Client: The target is RAN binding protein 1 from Hexamitinae: MQFNFKVEKKEDKPKPAQATEKAAIVAPSQIVTKIEKDEKEVFRQKAKTYRFDASEWKERGEGDIVIAESDKHKRVVMHRDLTGKCAINFIINSDIQIANMANNVKAVTVTCVDYSDGEAKPSVLAFKFKEEEKANQYKKMLTELKEQFKCSTKETEEVEKK

The starting minibinder is: MSQAELFREMIRLYEQLGEAFEENGFFGDGKDPESRKEFMREYRNFLRYARRRLRELEARERRSQ

Computed backbone of the complex, before any changes:
Amino acid sequence: MQFNFKVEKKEDKPKPAQATEKAAIVAPSQIVTKIEKDEKEVFRQKAKTYRFDASEWKERGEGDIVIAESDKHKRVVMHRDLTGKCAINFIINSDIQIANMANNVKAVTVTCVDYSDGEAKPSVLAFKFKEEEKANQYKKMLTELKEQFKCSTKETEEVEKK
Amino acid sequence: MSQAELFREMIRLYEQLGEAFEENGFFGDGKDPESRKEFMREYRNFLRYARRRLRELEARERRSQ
């Protein structure tokens, strides 16, 4: 069986967001750590971050939690304030899970696949904001974007309209 | 790791989170019963979704070998 992807020359308007149907796993080269020029920042707030490991919350760093959108994906990125190194980088899709921390109204947990270290890593992350209002805004926006992903995925890549 | 393997590991981590939550709550003493009910409801709903999703991924991998 020969590999022969005969690409039809079609000018249909492919849309990038559909690639996220498999968003739990993407090639690391498809999601760089730097926020790109074609991404729009729709949320930016300072938070301390943690990763759940061996039944403990271990510090992941502090920095601006950014939600960025483009035609390719919607994601959460954080670069540590102290070093500039990317410590959070995950795609917002239907496979993430967002929850409050019951005993900390300023904290949100997210279960996701994180790419900040250069490869896909299943993770449970916590984001601790300075104010409850910021945590609520973060959770609301993640939830809305997660739900938009489901609708977009079902749309079956109909022509992307402005 | 394959998509199914990564997703299976994600589910395992989420299950560990739920066990830790039931023991202690997070970052506090766990005394708000309404917040505990909300967390557990969301937790069970996501596990149901995730387990179904895992079966779909496993089936897809079997077909595309």

Consultant: All structures and outcomes here are computed predictions, not measurements.

Client: The first round is F7Y+G30P. Binder F7 rests against target D95, and binder G30 makes a backbone hydrogen bond to target N103. What happens?

Consultant: Predicted binding is reduced, so the starting design remains the incumbent. Y7 adds a hydrogen bond to D95, but P30 has no lasting contact and the binder shifts. The new bond apparently does not compensate, though either substitution could be responsible.

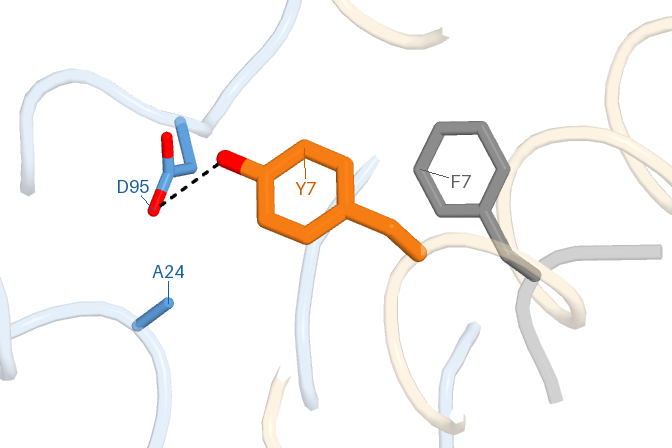
F7Y beside target A24 and D95, with the old side chain gray, the new one orange and target residues blue. Dashes in these pictures mark polar contacts in a single prediction; only those that persist from model to model count as bonds in the text.

Client: What about L6K+E42L+F46K? Binder L6 touches target I25 and P122, E42 grazes target Q97 and A99, and F46 lies along target D95, I96 and Q97.

Consultant: The calculation strongly disfavors it and finds no reliable binding arrangement. Putting charged lysines in place of two hydrophobic contact residues is a plausible cause.

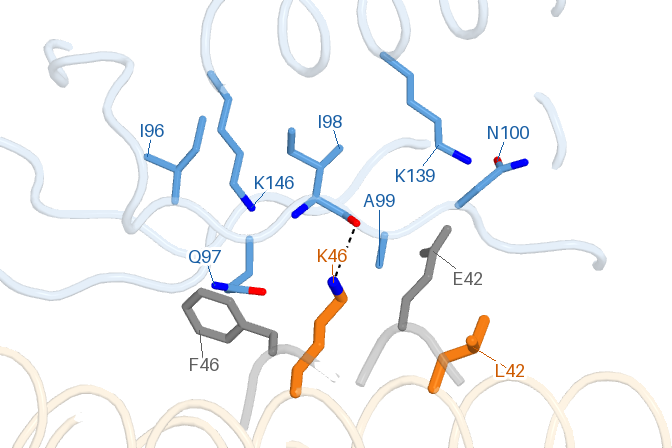
F46K and E42L near target I96, Q97 and A99.

Client: Next is M10Y+G30P. Binder M10, in the first helix, meets target strand residues T111 and C112, while G30 has its bond to N103.

Consultant: Predicted affinity increases greatly, making this the incumbent. Y10 keeps those contacts, reaches target P122 and hydrogen-bonds to the C112 backbone as the binder repositions. Tyrosine probably suits a site offering both nonpolar surface and exposed backbone. P30 again has no lasting contact, but its contribution cannot be separated out.

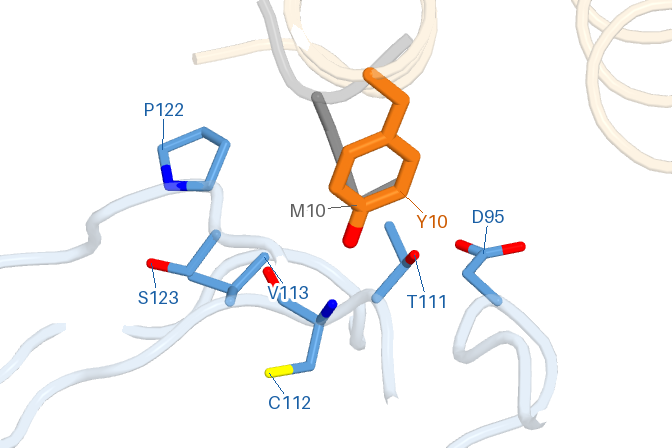
M10Y among target T111, C112, V113 and P122.

Client: And F26N+F46I? The binder's loop residue F26 now leans on target Y50 and W57, and F46, in the second helix, on target Q97.

Consultant: The predicted effect is strongly negative. I46 still touches Q97, but N26 leaves the aromatic pair for target M101. A small polar amide is likely a poor substitute for a ring there, and the smaller isoleucine may cost something too.

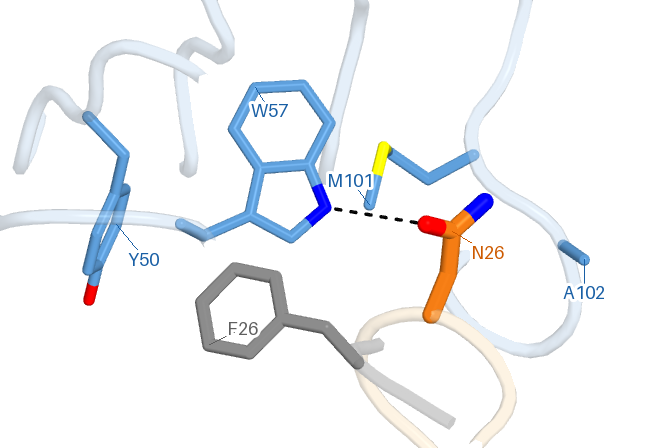
F26N with target Y50, W57 and M101.

Client: How does F7L+Y43E fare? Binder F7 contacts target D95, and Y43 contacts target M101.

Consultant: It is computed to be very unfavorable, with no dependable placement of the binder. Both rings are gone, and a charge near the nonpolar M101 may be especially costly.

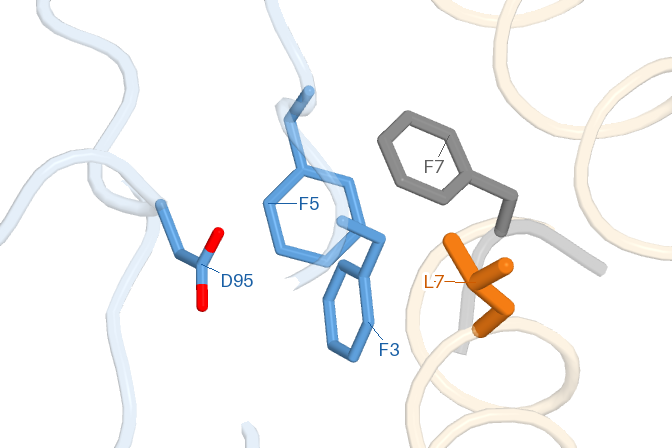
F7L with target F3, F5 and D95.

Client: Then comes L6I+Y14W+S35D. Binder L6 touches target V113 and P122. Y14 lies against target M101, T111 and V124, hydrogen-bonding to T111, and S35 bonds to target N103.

Consultant: Predicted binding is improved, and all three are carried forward. I6 stays on V113, W14 keeps the T111 bond while lying against target Q97, and D35 meets target A102. Binder Y10 also gains a bond to the V113 backbone. Tryptophan's broad ring and hydrogen-bond donor may suit this strand surface, but the gain belongs to the set.

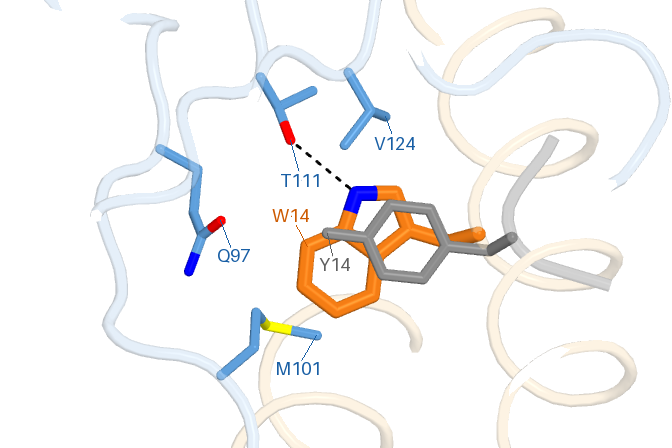
Y14W among target Q97, M101, T111 and V124.

Client: What of F7K+F21V? Binder F7 still sits against target D95, and F21 only brushes target A102.

Consultant: Predicted affinity decreases sharply. K7 forms a salt bridge with D95, but V21 has no persistent contact, the binder shifts, and Y10 loses its bond to target C112. Pairing charges may not replace the phenyl ring's role in seating the helix.

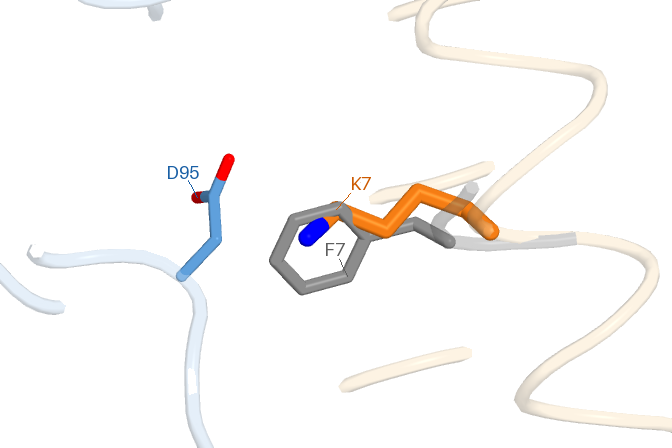
F7K beside target D95.

Client: The next round is Q3E+Y10M. Binder Q3 touches target A24 and hydrogen-bonds to D95, while Y10 bonds to the backbone of target C112 and V113.

Consultant: This pair is disfavored by the calculation. E3 trades the D95 bond for one to the A24 backbone. M10 covers the same residues as tyrosine but makes neither backbone bond. That fits a preference for tyrosine, although E3 also puts a negative charge near D95.

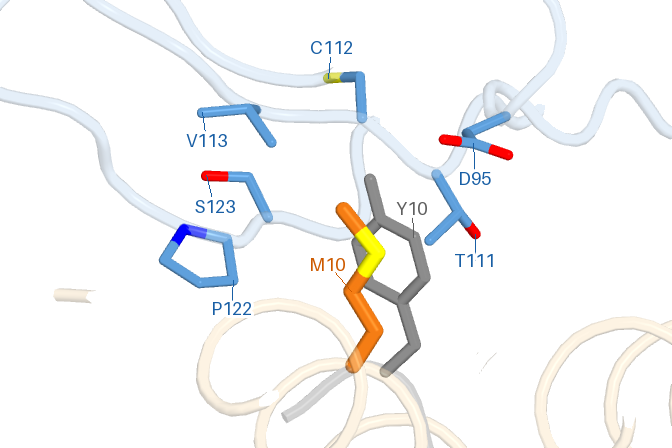
Y10M with target T111, C112, V113 and P122.

Client: And F7N+Y10F? These replace the binder ring against target D95 and the tyrosine bonded to target C112 and V113.

Consultant: Predicted binding is greatly reduced. N7 hardly reaches D95. F10 makes broad contact but, lacking a hydroxyl, forms no hydrogen bonds. Losing either the hydroxyl or the ring at position 7 could explain the drop.

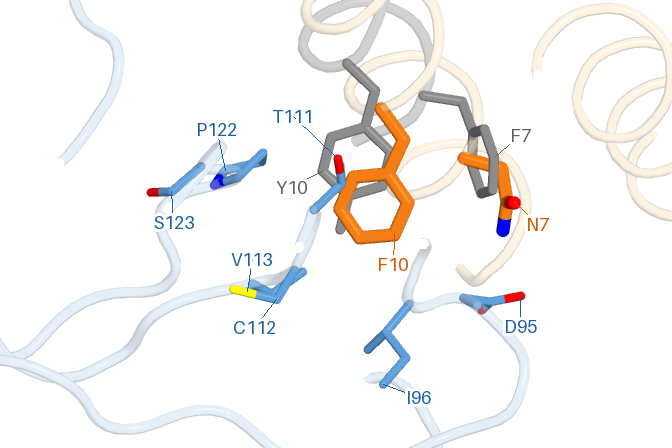
Y10F and F7N near target D95, C112 and V113.

Client: What does F26L+F39M+F46D do? Binder F26 meets target Y50 and W57, F39 meets target M101 and A102, and F46 meets target Q97 and T111.

Consultant: The effect is computed to be highly unfavorable, and no trustworthy complex emerges. Removing three rings probably strips away too much packing, and D46 adds a charge at the interface.

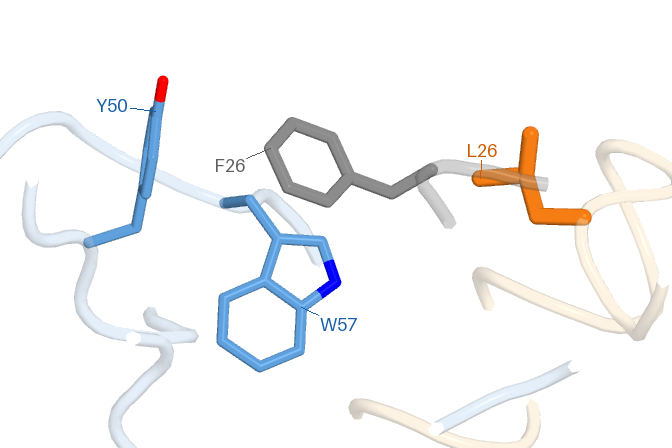
F26L, overlaid on the incumbent's pose, with target Y50 and W57.

Client: Now take Y10R+D35T. Binder Y10 lies on target T111, C112 and P122 with its backbone bonds, and D35 touches target A102.

Consultant: The calculation heavily disfavors this, leaving the binder's position uncertain. Arginine can donate hydrogen bonds, but its charge and flexibility may fit poorly on this largely nonpolar patch. T35 may contribute as well.

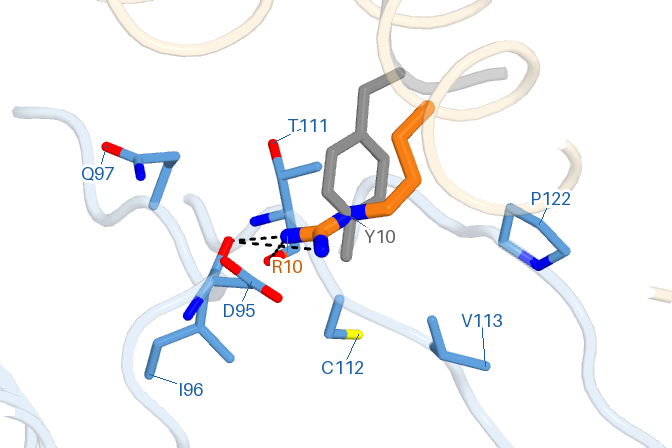
Y10R among target T111, C112, V113 and P122.

Client: What about R60A+S64A, near the end of the binder's second helix? Neither residue has a consistent target contact in the incumbent.

Consultant: Predicted binding is essentially unchanged, and the incumbent stays. The alanines make no lasting contact either, so these positions seem to lie outside the working interface.

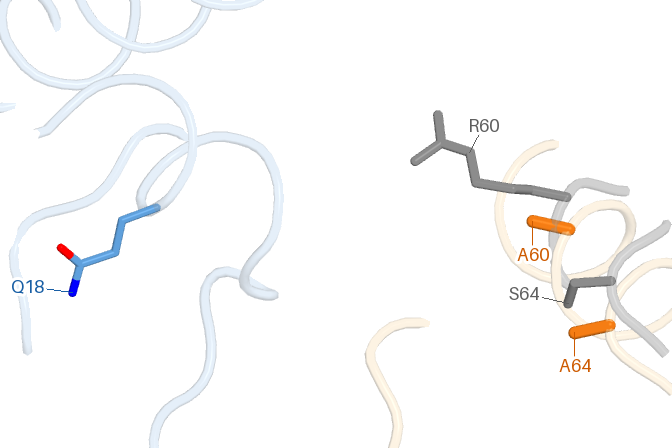
R60A and S64A with target Q18.

Client: And F21Q+Y49D? Binder F21 skims target A102, and Y49 skims target D95.

Consultant: The predicted effect is about neutral, so neither is kept. Q21 and D49 make no stable contact. The binder shifts and Y10 loses its backbone bonds, while binder W14 reaches target A99 and F26 reaches target M101 and A126. These gains may offset the loss, suggesting the bonds are not indispensable.

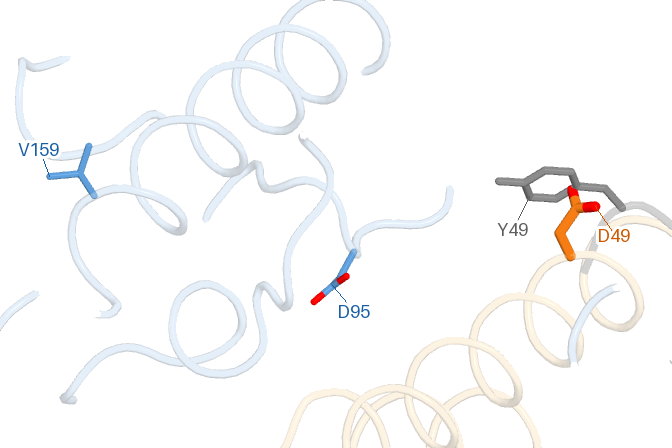
Y49D with target D95 and V159.

Client: Next is F27I+D35E. The binder's loop residue F27 spans target W57, M101, N104, A107 and A126, and D35 touches target A102.

Consultant: Predicted affinity decreases. I27 retains only M101, and E35 moves to target N103. Isoleucine, though hydrophobic, is probably too small to fill the space the ring occupies.

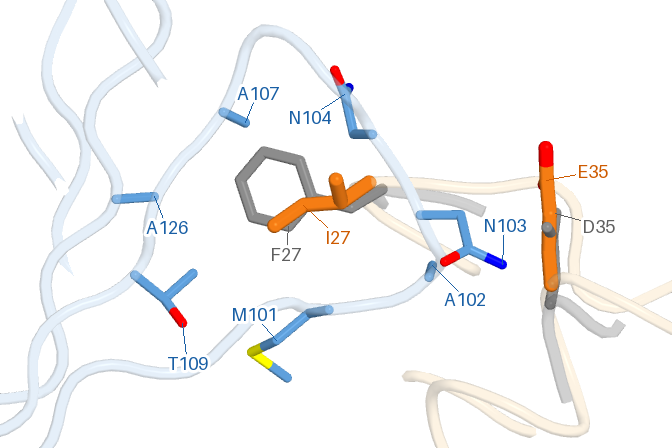
F27I and D35E near target M101, N103, N104 and A107.

Client: How about I6K+E9Q? Binder I6 rests on target V113, and E9 on target P122.

Consultant: Predicted binding falls steeply, with no credible docked structure. Both variants containing K6 behave this way, which suggests that a charge is unwelcome on this hydrophobic patch, although neither tests it alone.

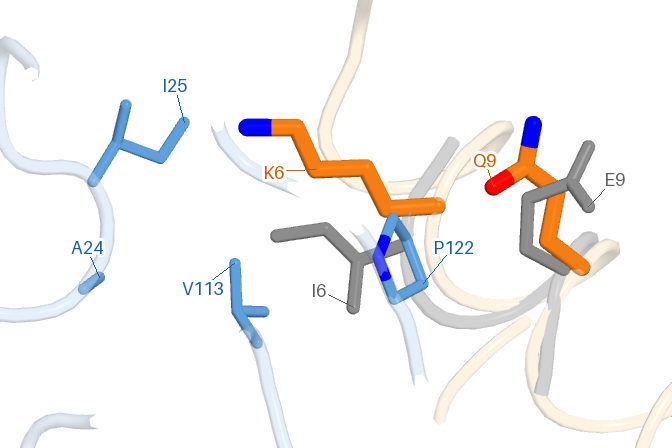
I6K and E9Q, overlaid on the incumbent's pose, with target I25, V113 and P122.

Client: And I6V+F27R+R53K? Binder I6 contacts target V113, F27 fills the space between target W57, M101 and A126, and R53 lightly touches target D95.

Consultant: This is computed to be unfavorable. V6 and K53 keep their predecessors' contacts, but R27 reaches only target M101 and A102, and the binder shifts. As with isoleucine, losing the ring's broad coverage is a likely cause.

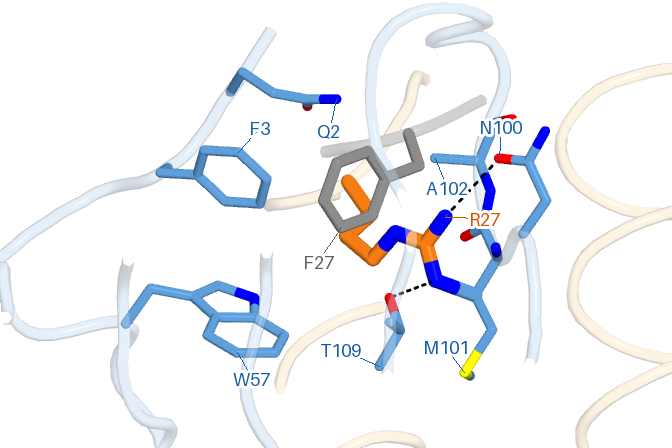
F27R with target W57, M101 and A102.

Client: Then there is Q3M+D35N. Binder Q3 touches target A24 and bonds to D95, and D35 sits against target A102.

Consultant: The pair is favored by the calculation and becomes the incumbent. M3 gives up the D95 bond and lies against target A24 and I25. N35 keeps A102 and hydrogen-bonds to target N103, while binder F26 gains a backbone bond to target K128. A nonpolar chain on a nonpolar loop and an amide paired with an amide could both help.

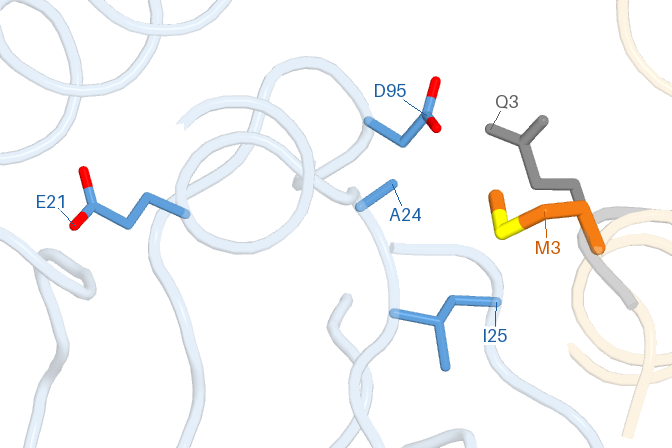
Q3M with target A24, I25 and D95.

Client: Which design is best overall?

Consultant: This last incumbent, carrying Q3M+L6I+M10Y+Y14W+G30P+S35N, has far better predicted binding than the start: MSMAEIFREYIRLWEQLGEAFEENGFFGDPKDPENRKEFMREYRNFLRYARRRLRELEARERRSQ

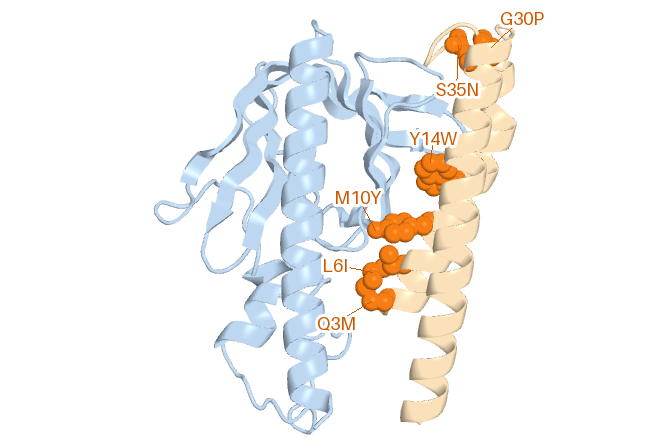
The final complex, with the target pale blue, the binder pale orange and side chains that differ from the start as orange spheres.

Client: So what does this target want from a binder?

Consultant: The predictions favor aromatic and hydrophobic side chains across its strands, supported by hydrogen bonds. In the binder's first helix, that means tyrosine at 10 for target T111, P122 and the C112 and V113 backbone, tryptophan at 14 for Q97, M101 and T111, and phenylalanine at 7 against D95. Nonpolar residues at 3 and 6 cover target A24, I25 and V113.

In the binder's loop, they favor phenylalanines at 26 and 27 around target Y50, W57 and M101. In the second helix, they favor asparagine at 35 for target N103, with rings at 39 and 46 against target M101 and Q97. Binder positions 21, 49, 60 and 64 appear tolerant.

The predictions argue against charges at binder positions 6, 10, 27 and 46, and against giving up the contact rings, even for a salt bridge. Because substitutions always come in groups, each single-position preference remains an inference.